# Shaping a minibinder against a VapC toxin

Our target is a VapC family toxin from a type II toxin-antitoxin system in Nevskiaceae, possibly just one domain of the protein. The site is a largely helical surface, with nonpolar side chains among charged ones and loops along its edge.

Target sequence: MAVAVVDCSAFIACTLPDERPPPALPQALARVDFVVPALWPTEVANALWVALRKGRADDITLEVARRSLRSRTIEIEPSSIDRSLGDTLALAQRHQLTVYDASYLELALRRRIPLATLDEALAAAAAKVGVARL

We start from this 67-residue minibinder: QRSRSRYEAYRRRRGGSDDDDEDYDLYRRYFRRYGPEALRRAFQQMSPRRQRRLARFYRIFLDEYDQ

In silico complex, binder last:
């Protein structure tokens, strides 16, 4: 099975019923196993909670999201202080990213796998360093 | 209740499972709340095997919706 780094924005856009992601993105996510930074589960949970508070999601949406996550293979990369203060921070500085966005880029670059994101700044940085966009 | 009858026929042919019943009920509620386009988008991110299994539910829901 092919693998990709999938950021929270790409997953959430395919999960919330009021989102209109690029048409190819949901199908691309269906064909890959996910590789994600250690913070990713917390980011997803927070995005769903924000959607609930804003009335963009309900218990039906949550159950669909849970089933989607349980049906996938998701590899969670352990965190590392040395990596975070080293390569990840350097990428953030070089490309004017948040450290959180840079962690996705660092992971995709180190693993030599594509990155799925709807954040244009992150996608532009990925292109500059030769990380394919999923 | 023609959609439920068609579902019961499908279920009997496949040997029936609790996962199928739960998916049928969940995605019927999703379809009714958010409409066919939203459900189609939700199905697109599923594995091809799961998409084939749930495609029959989608056709049943559409028949009910068009009534």

Nothing here has been tested at the bench: every structure and every effect on binding is a model's prediction.

At the outset, the binder's second helix lies across target I60 and V64, with salt bridges to target D58 and R67 on either side. Its third helix reaches target C14, P17 and P26. Each design is built on, and compared with, the best one so far, which we call the template.

## 1. L26->V/R33->S

We begin with L26->V/R33->S, both in the second helix, and predicted affinity falls sharply. In the template, L26 nestles among target I60, E63, V64 and R67, while R33 forms a salt bridge with target D58. Valine is shorter and serine uncharged, so both interactions may suffer. The model cannot place this binder reliably, and we cannot divide the blame.

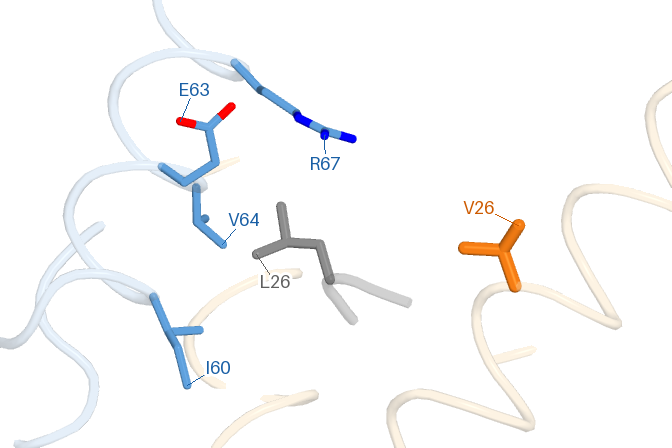
L26->V is overlaid on the earlier pose beside target I60, E63, V64 and R67, with the old side chain gray, the new one orange and target residues blue. Dashes in these pictures mark polar contacts in a single prediction; only those that persist from model to model count as bonds in the text.

## 2. L26->Y

With L26->Y alone, the design comes out far behind in the prediction. No dependable binding mode emerges. Tyrosine is bulkier and more polar than leucine, and plausibly fits poorly against the target helix bearing V64.

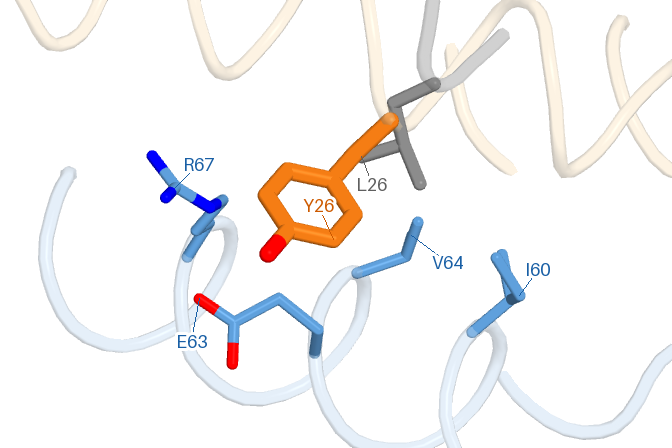
L26->Y is shown with target I60, E63, V64 and R67.

## 3. M46->K

Next is M46->K, in the loop after the third helix, and predicted affinity is much lower. Methionine only grazes target A30, so that contact hardly explains it, and the variant's placement is uncertain. Perhaps a positive charge is unwelcome near target R72.

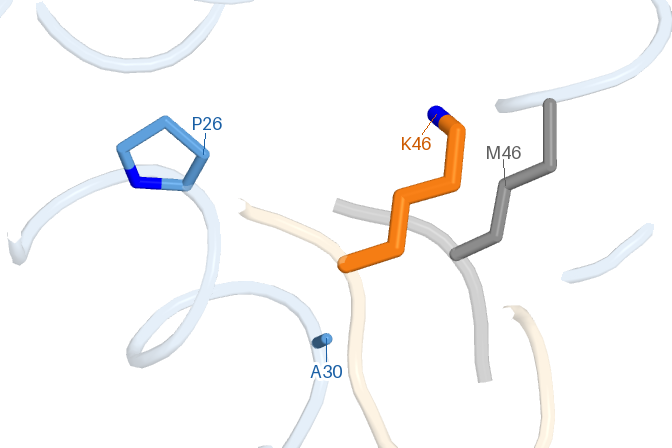
M46->K is overlaid on the earlier pose, with target P26 and A30.

## 4. M46->A

At the same position, M46->A comes out behind in the prediction, again without a trustworthy pose. Alanine brings no charge, so charge cannot be the whole story. A sizeable, uncharged side chain may help support this loop.

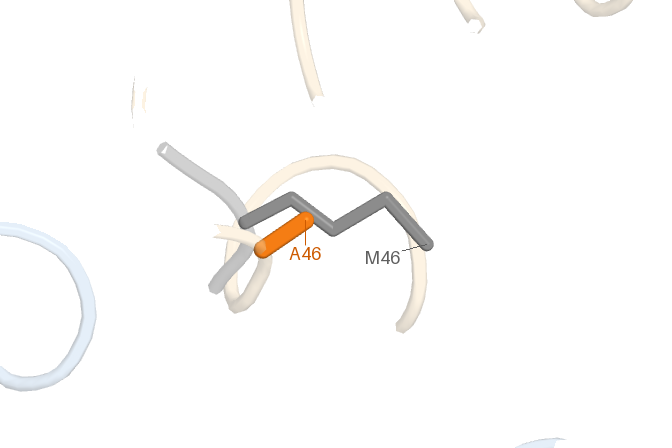
M46->A is shown, with no target residue near enough to draw.

## 5. Y34->H

The substitution Y34->H, in the second helix, leaves predicted affinity about the same. Tyrosine rests against target P17 and hydrogen-bonds to target D58 and T61. Histidine keeps all but the bond to T61, and binder R41 gains contact with target R20. A smaller polar ring seems adequate, but the template stays.

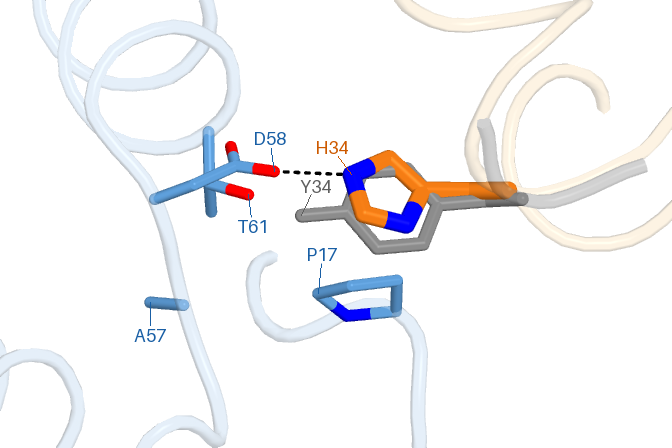
Y34->H is shown with target P17, A57, D58 and T61.

## 6. L26->S

With L26->S, predicted affinity falls steeply. The model finds no convincing arrangement of the complex. Small, polar serine presumably cannot cover target I60 and V64 as leucine does.

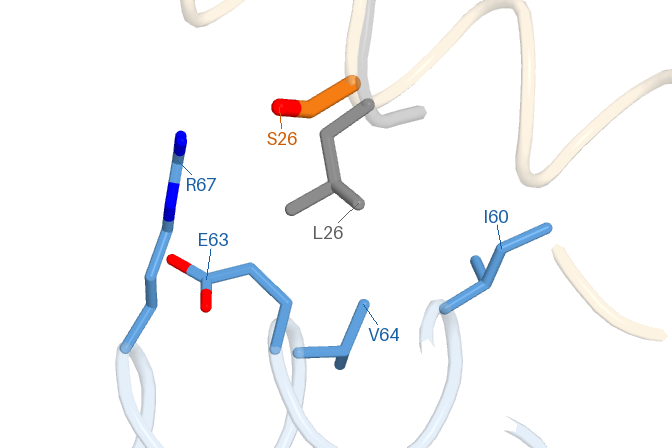
L26->S is overlaid on the earlier pose, with target I60, E63, V64 and R67.

## 7. R50->L

In the fourth helix we have R50->L, and predicted affinity rises. The arginine sat close to target R67, positive against positive. Leucine removes that likely repulsion and touches target S71. Binder S47 also gains a hydrogen bond to S71, though binder Q45 loses its bond to the backbone of target C14. This design becomes the template.

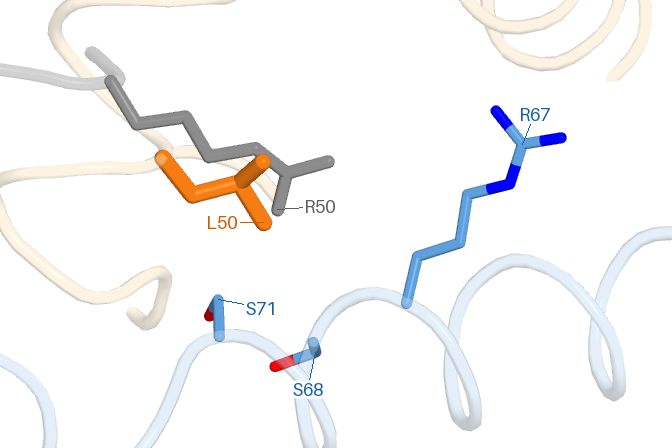
R50->L is shown with target R67, S68 and S71.

## 8. R29->H/R41->H

The pair R29->H/R41->H comes out behind in the prediction. In the second helix, H29 still touches target I60, as arginine did. In the third, R41 hydrogen-bonded to the backbone of target P17 and E19, whereas H41 simply leans on target P21. Losing those bonds is a reasonable explanation, although neither substitution is tested alone.

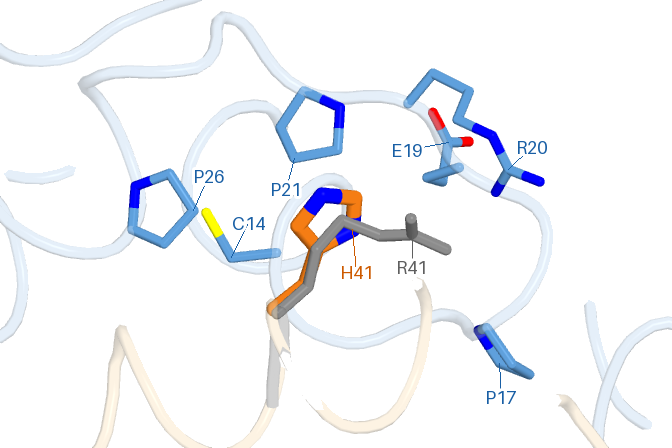
R41->H is shown with target C14, P17, E19, R20, P21 and P26.

## 9. L26->A/Q45->I

For L26->A/Q45->I, predicted affinity is lower. The pose is doubtful, so we can only reason from the template. Alanine lacks leucine's reach toward target V64. Isoleucine replaces a third-helix glutamine that lies against target C14 and P26 and bonds through its backbone to target R72. Either change could be responsible.

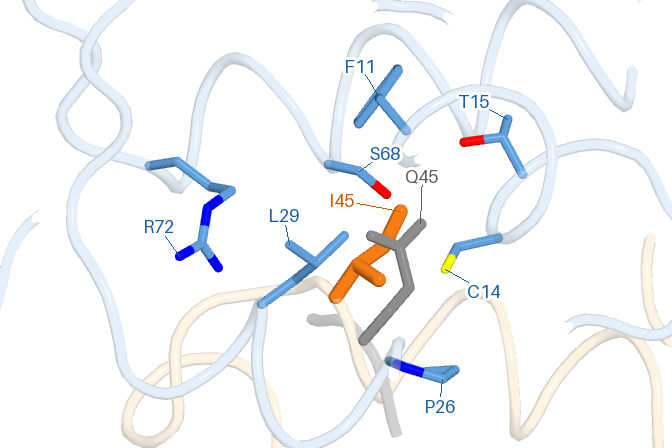
Q45->I is shown with target F11, C14, T15, P26, L29, S68 and R72.

## 10. Y34->D

Now take Y34->D, which comes out far behind in the prediction. The model no longer settles on a pose. Aspartate has no ring to lay against target P17, and would bring negative charge toward target D58. Histidine keeps a ring and avoids that charge, which may be why it is tolerated.

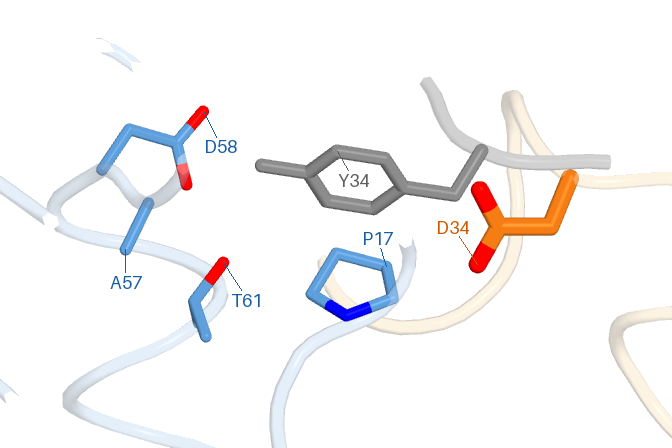
Y34->D is overlaid on the earlier pose, with target P17, A57, D58 and T61.

## 11. Q44->A/M46->Y

With Q44->A/M46->Y, predicted affinity rises greatly. Both old side chains only skimmed the target. Now A44, in the third helix, sits against target P26, while Y46 both presses on target S68 and hydrogen-bonds to it. Binder Y27 reaches target R67, and binder Q45 bonds to target T15 and the C14 backbone, although binder S47 and L50 let go of target S71.

Tyrosine fits our idea that position 46 needs uncharged bulk, and alanine may allow a closer approach. The credit belongs to the pair, and both carry forward into the new template.

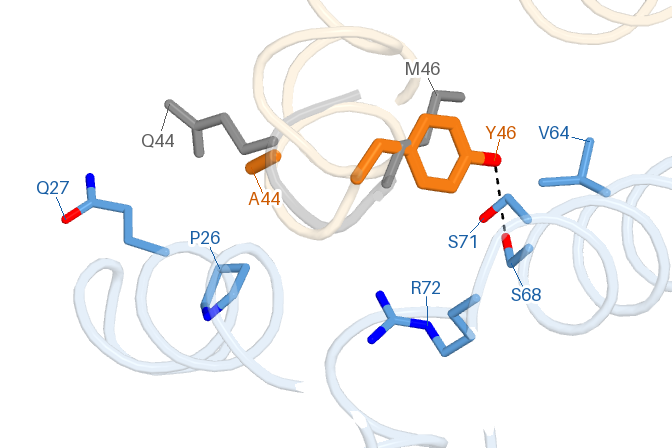
Q44->A/M46->Y is shown with target P26, Q27, V64, S68, S71 and R72.

## 12. R29->V/A44->V

Under R29->V/A44->V, predicted affinity is much lower. V29 retains contact with target I60 but cannot make the salt bridge that R29 forms with target E63 in this template. V44 touches target Q27 as well as P26, yet the hydrogen bonds from binder Q45 to target T15 and from binder Y46 to target S68 disappear. The missing charge, the added bulk, or both may be responsible.

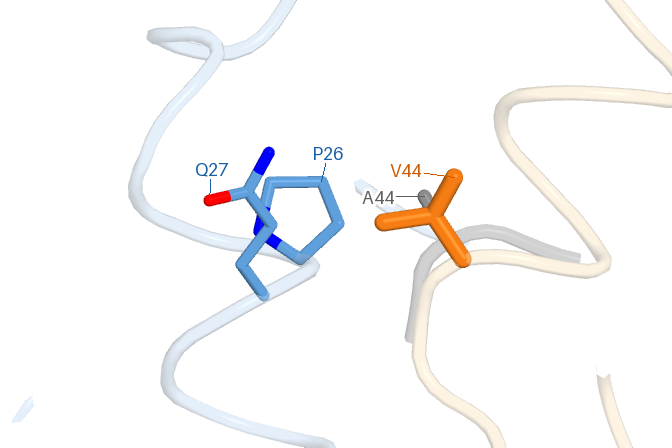
A44->V is shown with target P26 and Q27.

## 13. D23->E

The conservative D23->E, in the second helix, comes out behind in the prediction. Aspartate forms a salt bridge with target R67; the longer glutamate merely lies against it. Binder Y27, A44 and Y46 also lose interactions, including the hydrogen bond to target S68. Length apparently matters as well as charge.

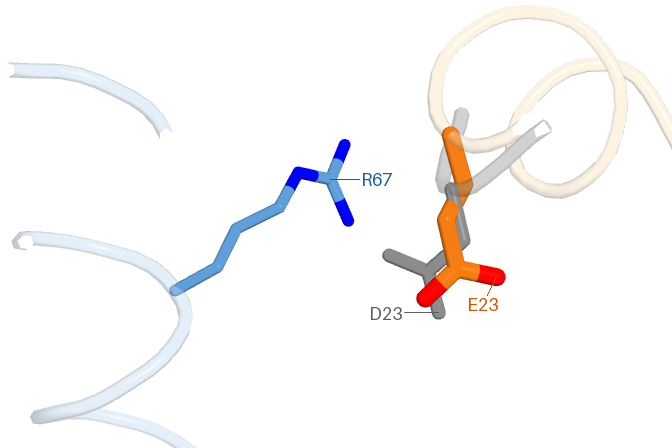
D23->E is shown with target R67.

## 14. A42->V

With A42->V in the third helix, predicted affinity is higher. Alanine scarcely brushed target C14, while valine reaches target V64, probably filling spare room with nonpolar surface. Binder Q45 trades its hydrogen bond to target T15 for a backbone-to-backbone bond with target A30. We carry V42 into the template.

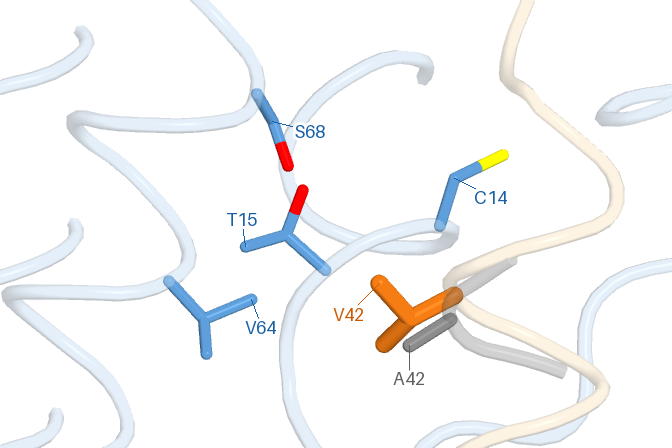
A42->V is shown with target C14, T15, V64 and S68.

## 15. L26->N/A38->L

For L26->N/A38->L, predicted affinity falls a long way. There is no reliable pose to inspect. Asparagine puts a polar group where leucine meets target V64, and the larger leucine at third-helix position 38 could crowd target P17. The result matches the other substitutions of L26, but we cannot separate the two effects.

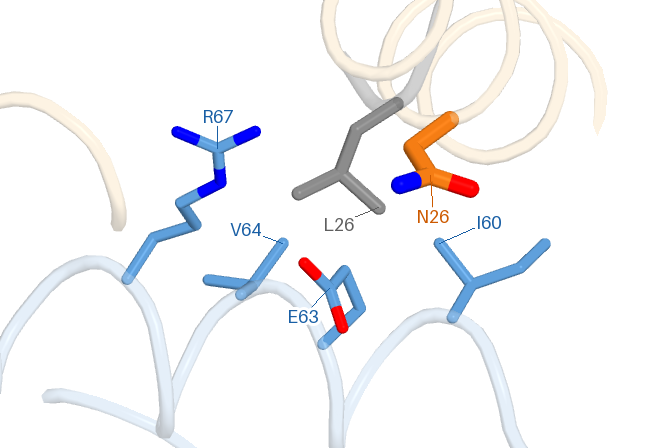
L26->N is shown with target I60, E63, V64 and R67.

## 16. Y34->H

We meet Y34->H again on the current template, and it comes out about level in the prediction. This time histidine keeps the hydrogen bonds to both target D58 and T61, along with the P17 contact, though it lies less closely against D58. Binder Y30 gains contact with target T61. The template keeps its tyrosine.

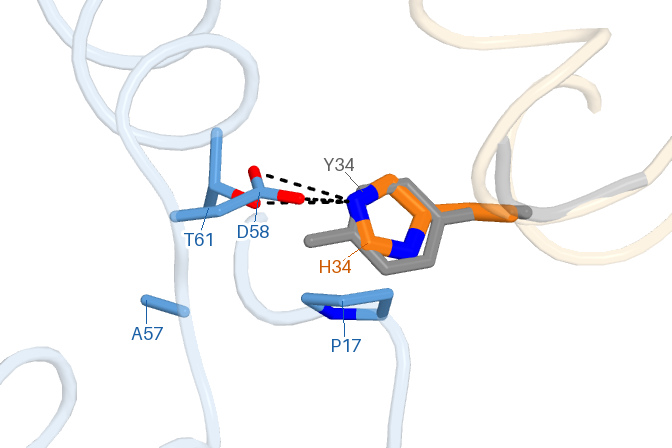
Y34->H is shown with target P17, A57, D58 and T61.

## What this target wants

The best design is number 14, carrying A42->V/Q44->A/M46->Y/R50->L. Its predicted affinity is far higher than at the start, and its interface is modelled with confidence.

Final sequence: QRSRSRYEAYRRRRGGSDDDDEDYDLYRRYFRRYGPEALRRVFAQYSPRLQRRLARFYRIFLDEYDQ

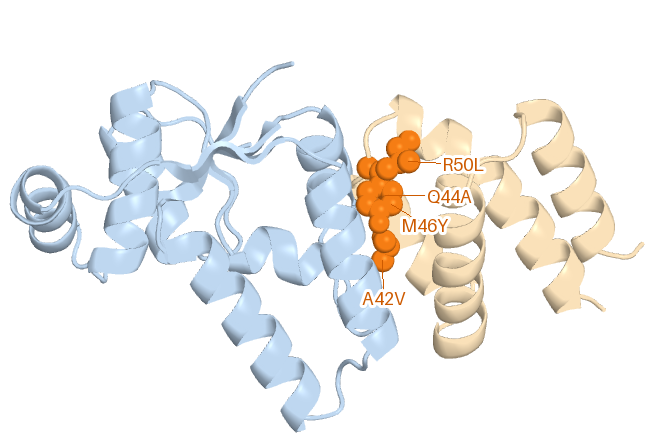
The whole final complex is shown with the target pale blue, the binder pale orange and side chains that differ from the start as orange spheres.

The predictions favor a nonpolar core around target V64, made by binder L26, Y27, Y30 and V42. Every design that replaces L26 fares worse, and tyrosine and serine each do so alone. Binder position 34 suits a ring that can hydrogen-bond, either tyrosine or histidine, while aspartate is strongly disfavored.

Around that core, the predictions favor complementary charge: binder D23, rather than glutamate, against target R67, with binder R29 and R33 facing target E63 and D58. Binder R41 and Q45 hold the target's backbone near P17 and C14. The evidence for these arginines and Q45 comes only from contacts and paired substitutions.

On the other flank, the predictions favor a small residue at binder position 44 together with tyrosine at 46, where lysine and alanine both do poorly. They also prefer leucine at binder position 50, which suggests avoiding positive charge there, beside target R67.